# A nanobody against a PilZ domain-containing protein

The target was a PilZ domain-containing protein from Candidatus Omnitrophota.

Target sequence: MSQKVERRKYPRIRDENISIKLSGDGFDTITQSLDVSASGIYCKVDRPIPVMSRVQLVLSLPGKPNASHPITMNIDGVVVREHPVKKDGRVQYYDVAIFFNMLMPKERKSLIQYINSRVE

Starting nanobody, numbered sequentially along the chain: QVQLQESGGGLVQPGGSLRLSCAASGSISSDIVMGWYRQVPGKERELVATILGNGGTSFADSARGRFTISRGNAKNTVYLQMNNLKPEDTAVYYCWSIDFSRGILETWGQGTQVTVSS

Here is the predicted structure of the unmutated complex.
């Protein structure tokens, strides 16, 4: 039996509410989260991005339901996985996993607080 | 699935060196990211160094130029070489990994104490 629950200090959540501006070599796109943790994120992209590419992320975390401001943060990331999602043999989009490289303590704290607010 | 065991912590004088080791066991993917965090009591854990599956490394500003991170030939052991240690490096050091092949799975070791004191 995996012990992943006991080993996580910062849980992963399936959350599609984070807006992501993703920038890299020759592209700039906006997307939404799929899975989120304090160390990385899955999201959809409309083009292939090679594994080990460095990317810049601007995350927009929605505030609490009654909060007036989203929280934004700039993150240096690395694409660590890329998986094409196909329908009828045609690529519809790519699921990419991005590791947050050298996340600043303030940004990490904000992510943890957001994730905790979404976990029961 | 991945289990992490740290070793190599201890007491050292300012200016001294320590090498921390982290042995990973279980199912280890080739693209696993590993690294080290540290935590001073009452403060948040901070990232010290990372090593990517392809061997690429990154360091926090506080560690740059003093610490190196490496992975053993079998990629299941990670080392943090800490040189020119300062009292502000005193912390519990945690080995850490993240594996995206099975969703997003973070794994933490139990921690090893590093104390830099005259």
């Amino acid at each position: 039996m995996s012990q992943k629950v006991e080993r996580r200090k910062y849980p992963r959540i399936r959350d599609e509410n984070i807006s992501i501006k993703l920038s890299g070599d020759g592209f700039d796109t906006i997307t939404q989260s799929l899975d989120v943790s304090a160390s990385g994120i899955y999201c959809k992209v409309d083009r292939p991005i090679p594994v080990m590419s460095r990317v810049q992320l601007v995350l927009s975390l929605p505030g609490k339901p009654n909060a007036s401001h989203p929280i934004t943060m700039n993150i240096d990331g690395v694409v660590v996985r890329e998986h094409p999602v196909k329908k009828d043999g045609r690529v519809q989009y790519y699921d990419v996993a991005i590791f947050f490289n050298m996340l600043m303590p303030k940004e990490r704290k904000s992510l943890i607080q957001y994730i905790n607010s979404r976990v029961e | 699935q991945v289990q992490l065991q740290e070793s190599g912590g201890g007491l050292v004088q300012p200016g001294g060196s320590l090498r921390l080791s982290c042995a990973a066991s279980g199912s280890i993917s080739s693209d696993i990211v590993m690294g080290w965090y540290r935590q001073v009591p009452g403060k948040e854990r901070e990232l010290v160094a990372t090593i990517l599956g392809n061997g690429g490394t990154s360091f926090a500003d506080s560690a740059r130029g003093r610490f190196t991170i490496s992975r053993g030939n079998a990629k299941n052991t990670v080392y943090l070489q800490m040189n020119n240690l300062k009292p502000e490096d005193t912390a519990v050091y945690y080995c850490w990994s993240i594996d995206f092949s099975r969703g997003i799975l973070e794994t933490w070791g139990q921690g090893t104490q590093v104390t830099v004191s005259s």

Nothing was measured in a laboratory: every structure and outcome here is a computed prediction.

## CDR2 and its neighboring loops

Step 1. The predicted binding call for S58→D, in the binder's CDR2, was a gain. Serine had hydrogen-bonded to target N101 and rested against target M102, and aspartate did the same, so the contacts alone did not explain the improvement. The new negative charge may have suited the nearby target R54. This variant became the parent, the design on which further substitutions were made.

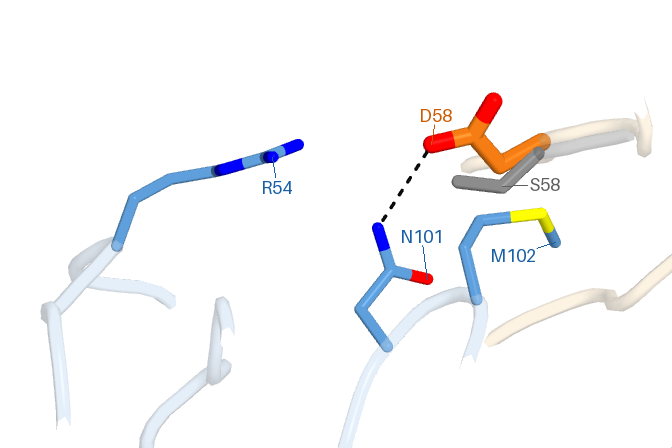
Binder S58→D beside target R54, N101 and M102, with the old side chain gray, the new one orange and target residues blue. Here and below, any dashes link polar atoms that lie close in one sampled model; only those that persist from model to model count as bonds in the text.

Step 2. For D58→N + F100→L, the computed verdict was strongly destabilizing for binding. In the parent, F100 of CDR3 lay against target G40, Y42, V80, R81, A97, I98 and F99, with a backbone hydrogen bond to Y42. The variant could not be placed reliably on the target. Leucine may have underfilled that site, but binder position 58 lost its charge at the same time, and the two effects could not be separated. The parent was kept.

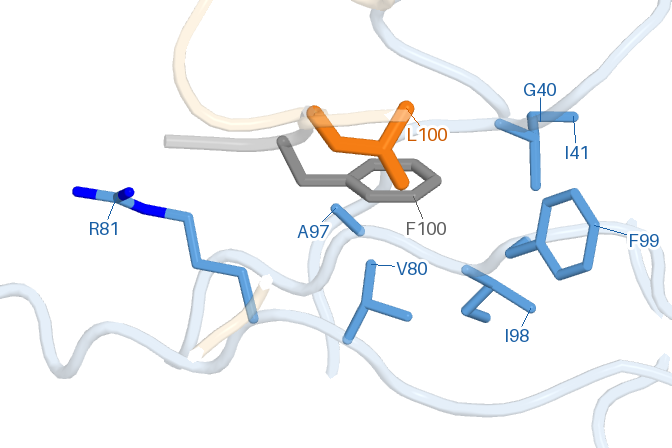
Binder F100→L among target G40, I41, V80, R81, A97, I98 and F99.

Step 3. Following S29→F + D58→S + G103→E, the complex was predicted to be far less stable. Binder S29 in CDR1 had made no lasting contact, while G103 in CDR3 had grazed target R12, D35 and Y42. No dependable pose emerged, and the variant was dropped. Since the starting design had docked with serine at 58, the added bulk or charge at the other two positions probably contributed.

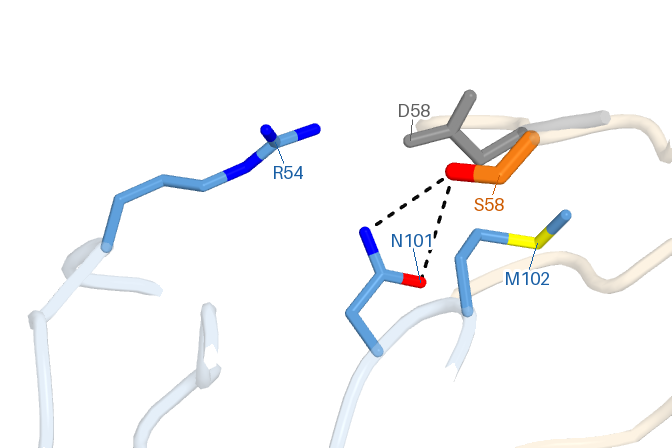
Binder D58→S near target R54, N101 and M102.

Step 4. The modelled binding call for L52→F + L105→E was a gain. In CDR2, the parent's L52 had touched target M52 and F99; phenylalanine reached target V78 and V80 as well, although binder T50 and D58 lost their packing against target M102. Binder position 105, in CDR3, made no persistent contact before or after. Broader coverage of a hydrophobic patch is a plausible explanation, but neither substitution was tested alone. Both were carried forward.

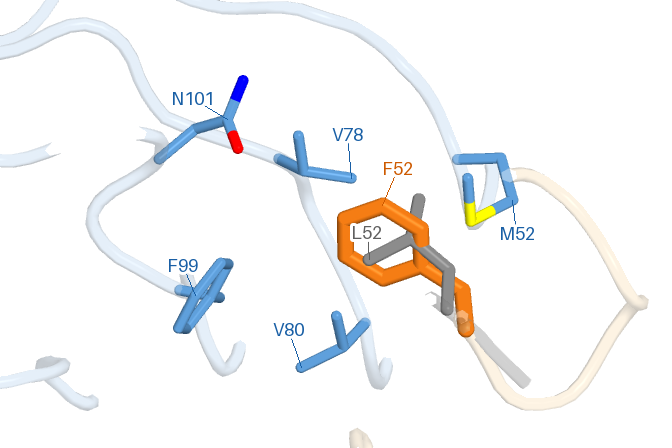
Binder L52→F beside target M52, V78, V80, F99 and N101.

Step 5. The predicted verdict on D31→M + D58→L was severely destabilizing for binding. In this parent, D31 of CDR1 formed a salt bridge with target R81, and D58 paired with target R54 while hydrogen-bonding to target N101. The variant had no trustworthy pose and was discarded. Neither hydrophobic replacement can supply a negative charge, so the loss of two arginine pairings was a likely cause.

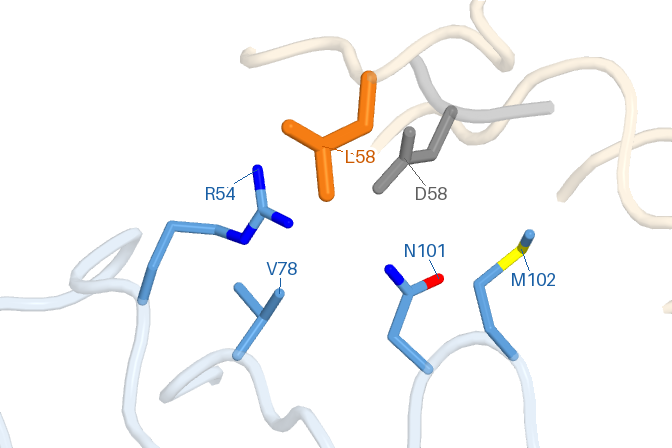
Binder D58→L with target R54, V78, N101 and M102.

Step 6. With T50→I + F52→L in CDR2, the modelled complex was much less stable. Isoleucine met target F99 as threonine had, but leucine at 52 kept only target M52 and V80, giving up V78 and F99. The nanobody shifted: its D31, V33 and L47 lost their packing against target R81, F99 and M102, respectively, and its R64 approached the like-charged target R54. Reshaping these two neighbors seemed to unseat a much wider surface, and the parent was retained.

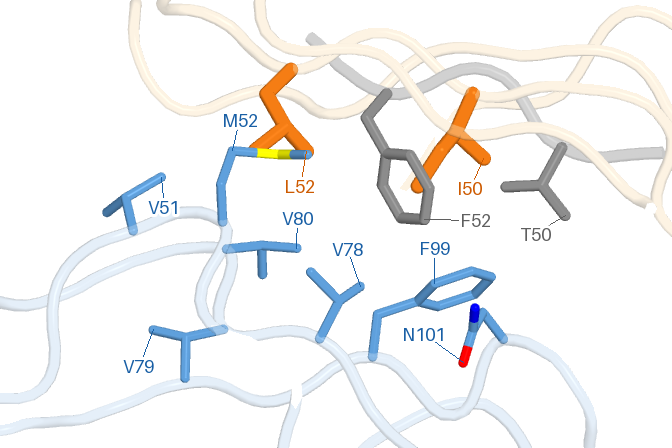
Binder T50→I + F52→L near target M52, V78, V80, F99 and N101.

Step 7. The computed call for D58→N + S101→D + I104→L was a large loss of binding. Asparagine kept the hydrogen bond to target N101 but lost the salt bridge to target R54. In CDR3, D101 gained a salt bridge with target R81, while L104 exchanged target I41 for G40. Binder G103 added a backbone hydrogen bond to target R12, and binder F100 lost contact with R81. The new polar bonds apparently did not make up for what was lost, and the parent stood.

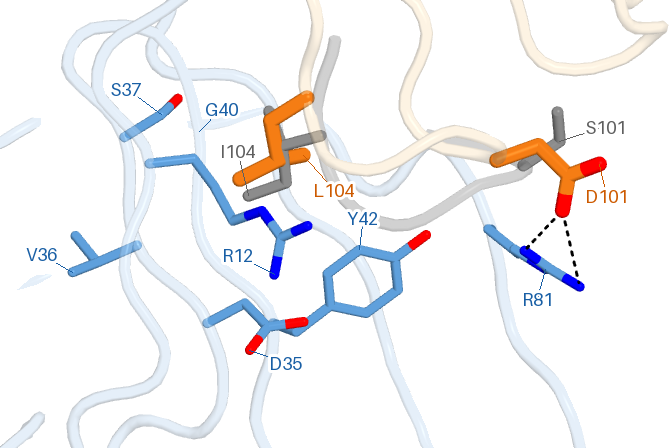
Binder S101→D + I104→L with target R12, D35, V36, S37, G40, Y42 and R81.

Step 8. For F52→V + D58→S, the modelled verdict was strongly destabilizing for binding. The parent's F52 had spanned target M52, V78, V80 and F99, and its D58 had engaged target R54 and N101. The variant found no reliable placement and was set aside. Valine has less reach and serine has no charge, so CDR2 may have lost its hydrophobic and electrostatic holds together.

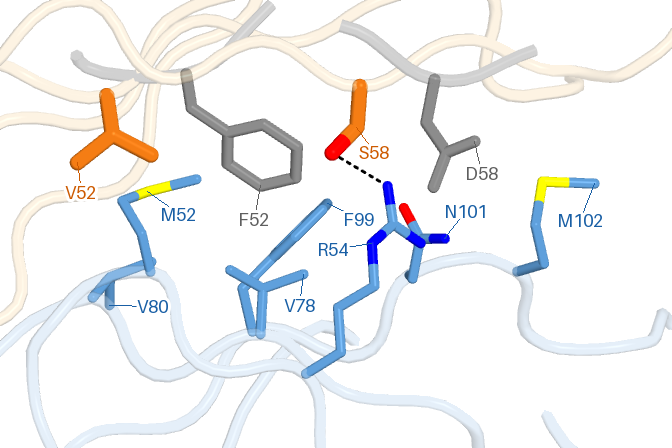
Binder F52→V + D58→S beside target M52, R54, V78, V80, F99, N101 and M102.

Step 9. Following N54→D + E105→P, the complex was computed to be far less stable. Binder position 54, in CDR2, still lay against target M52, and position 105 still had no regular partner, but binder F100 lost its packing against target Y42 and R81. Proline may have constrained the CDR3 backbone, or a charge beside methionine may have been costly; the contacts did not settle the matter. Neither substitution was kept.

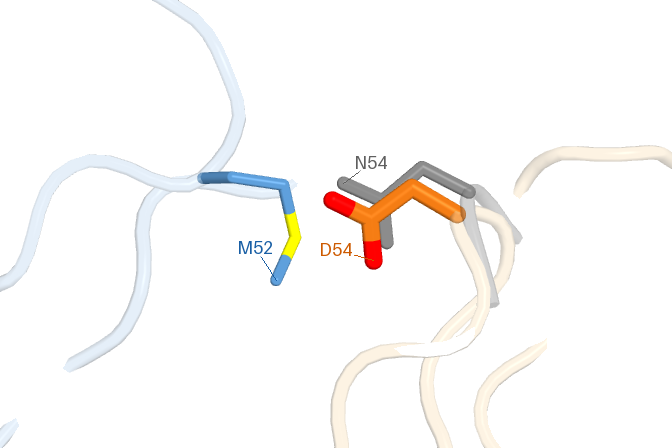
Binder N54→D next to target M52.

Step 10. The predicted binding call for T50→E was a loss. Both threonine and glutamate at this CDR2 position leaned on target F99, so no missing contact accounted for the result. A likely reason is that a carboxylate against an aromatic ring gives up some of its water without gaining a charged partner. Threonine stayed.

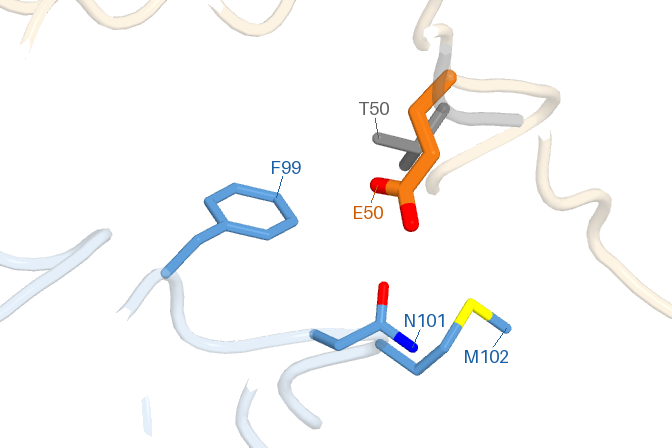
Binder T50→E near target F99, N101 and M102.

## CDR3 and the surrounding rim

Step 11. The computed verdict on I32→T + G53→S + I98→V was stabilizing for binding. Position 32 in CDR1 remained without a steady partner, S53 in CDR2 just brushed target M52, and V98 in CDR3 kept isoleucine's contacts with target S39 and F99. Binder I104 gained target G40, whereas F52 lost target V80 and F100 lost its packing against target Y42 and R81. These changes offered no clear explanation, though they suggested that the same F100 losses had not by themselves decided step 9. All three substitutions entered the parent.

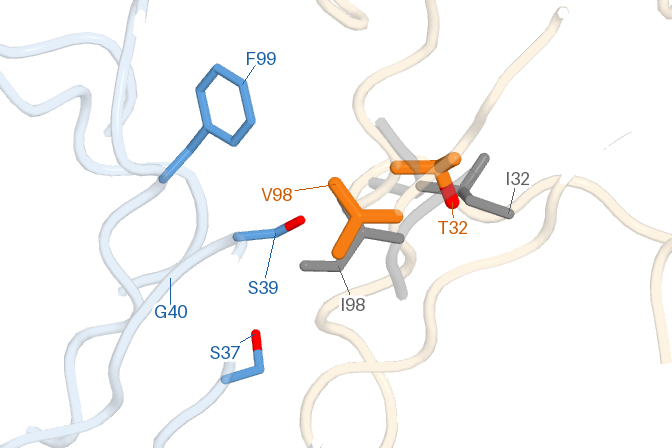
Binder I32→T + I98→V with target S37, S39, G40 and F99.

Step 12. After V33→F + N54→L + E106→M, the predicted complex was much less stable. Binder V33 in CDR1 had rested on target F99, and N54 on target M52. E106 in CDR3 had hydrogen-bonded to target S39 and formed a salt bridge with target R108. The variant gave no credible pose, so crowding at F99 and the loss of those polar bonds remained only possibilities. The parent was unchanged.

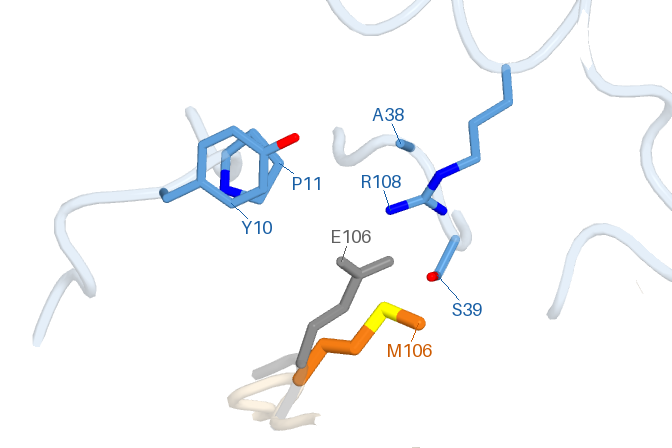
Binder E106→M, with the variant overlaid on the parent's pose, near target Y10, P11, A38, S39 and R108.

Step 13. The modelled binding call for W96→F + F100→M + G103→Q, all in CDR3, was a loss. F96 still met target F99, and M100 preserved the old ring's contacts except that with target G40. Q103 settled against target R12 and binder V2 gained a backbone hydrogen bond to target R7, but binder I104 lost target D35 and V36. Looser seating of the loop may have outweighed the additions. The variant was not carried forward.

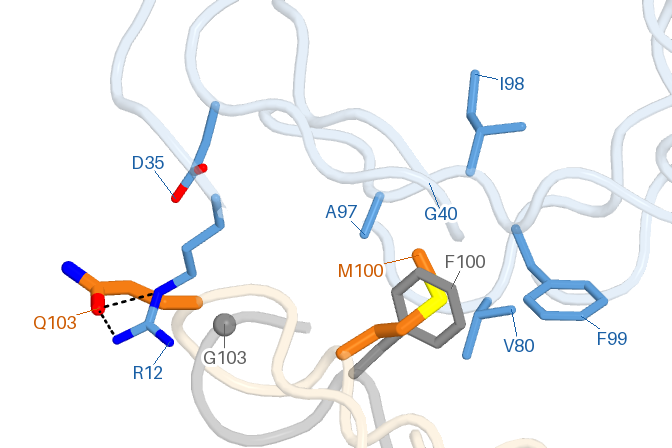
Binder F100→M + G103→Q among target R12, D35, G40, V80, A97, I98 and F99.

Step 14. For D31→E + R102→L, the predicted verdict was roughly neutral for binding. Glutamate reproduced aspartate's packing and salt bridge with target R81, suggesting that this pairing tolerated either length of acid. In CDR3, R102 had lacked a lasting contact, and leucine only skimmed target R12. With no clear advantage to the variant, the parent remained.

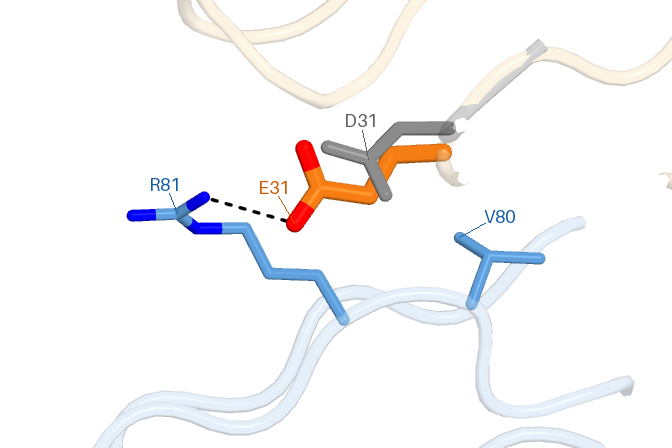
Binder D31→E beside target V80 and R81.

Step 15. Following I104→E, the complex was expected to be less stable. This CDR3 isoleucine had nestled against target D35, V36, S37, G40, I41 and Y42. Glutamate kept only S37 and Y42 and reached target R12 without forming a salt bridge; elsewhere, binder D58 added packing against target N101. The site appeared to prefer a hydrophobic side chain, and target D35 may also have repelled the acid. Isoleucine was retained.

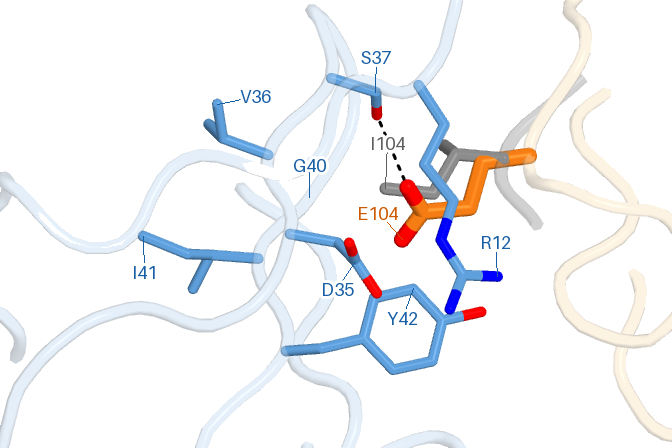
Binder I104→E among target R12, D35, V36, S37, G40, I41 and Y42.

## The target's N-terminal loop

Step 16. The computed binding call for S30→R + E106→D was a gain. Neither residue at CDR1 position 30 held a steady contact. The shorter acid at binder position 106 gave up target S39 and R108; instead it lay against target K9, made a backbone hydrogen bond with it, and hydrogen-bonded to the backbone of target Y10. In the framework, Y37 gained packing against target Y10, and R45 met target R8 and bonded to its backbone. Closer engagement of this loop probably helped, though a contribution from binder R30 could not be excluded. Both substitutions passed into the parent.

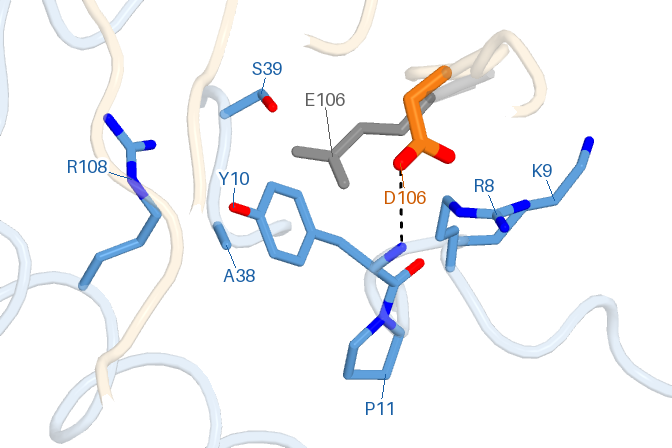
Binder E106→D with target R8, K9, Y10, P11, A38, S39 and R108.

## The aromatic contacts around target F99

Step 17. The modelled verdict on F52→H + E105→M was strongly destabilizing for binding. In this parent, F52 covered target M52, V78 and F99, and E105 had acquired a salt bridge with target R12. The variant docked differently, with histidine only glancing off target R81 and methionine finding no regular partner. A more polar ring, the missing charge or both may have undone the original arrangement. The parent was kept.

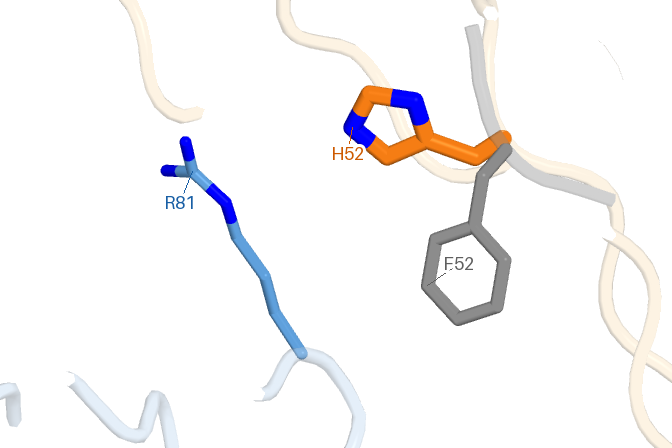
Binder F52→H near target R81, with the parent overlaid on the variant's pose.

Step 18. With F100→Y, the complex was predicted to be less stable. Tyrosine kept the backbone hydrogen bond to target Y42 and added a bond to the backbone of target S39, but lost packing against target G40 and I98. Binder D106 also gained a hydrogen bond to S39, while framework Y37 and R45 lost their contacts with target Y10 and R8, respectively. Accommodating one hydroxyl seemed to cost more than the new bonds returned, and phenylalanine stayed.

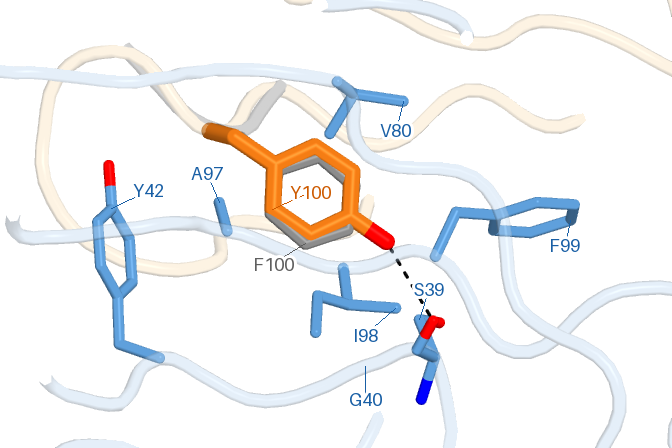
Binder F100→Y among target S39, G40, Y42, V80, A97, I98 and F99.

## The interface as a whole

The best design was the one made in step 16, which differed from the start by S30→R + I32→T + L52→F + G53→S + S58→D + I98→V + L105→E + E106→D. It was predicted to bind far better than the starting nanobody, and its interface was modelled with confidence.

Final sequence: QVQLQESGGGLVQPGGSLRLSCAASGSISRDTVMGWYRQVPGKERELVATIFSNGGTDFADSARGRFTISRGNAKNTVYLQMNNLKPEDTAVYYCWSVDFSRGIEDTWGQGTQVTVSS

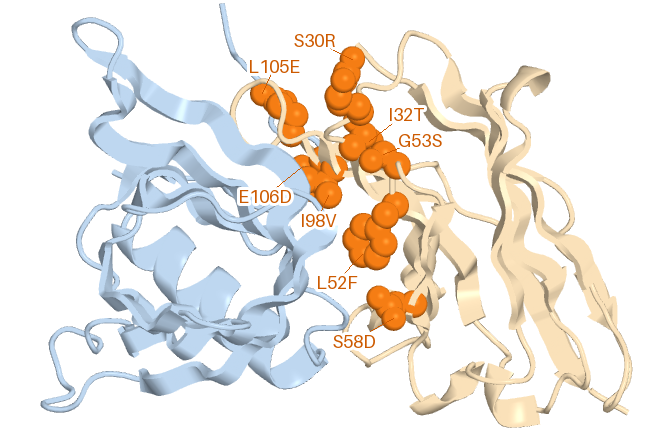
The final complex, with the target pale blue, the binder pale orange and side chains that differ from the start as orange spheres.

The predictions favor a hydrophobic center around target F99, covered by binder V33, T50, F52, W96, V98 and F100, with I104 lying on the target stretch from D35 to Y42. Single substitutions support phenylalanine over tyrosine at binder position 100, and threonine at 50 and isoleucine at 104 over glutamate. Phenylalanine also appears preferred at 52, although that position was always changed alongside another.

Around this center, the predictions favor acids facing the target's basic residues: binder D58 for target R54, aspartate or glutamate at 31 for target R81, and possibly E105 for target R12. Aspartate at 58 has the firmest support, since it helped on its own and every combination that removed it fared far worse. The best design also engaged target R8 to Y10 through a short acid at 106 and framework Y37, R45, Y94 and W108, though the framework was never varied.

The predictions argue against putting charge into the hydrophobic center, and against combinations that shrink the rings at binder positions 52 and 100 or remove the charge at 58. They favor preserving close packing and existing charge pairs over adding a polar bond at their expense.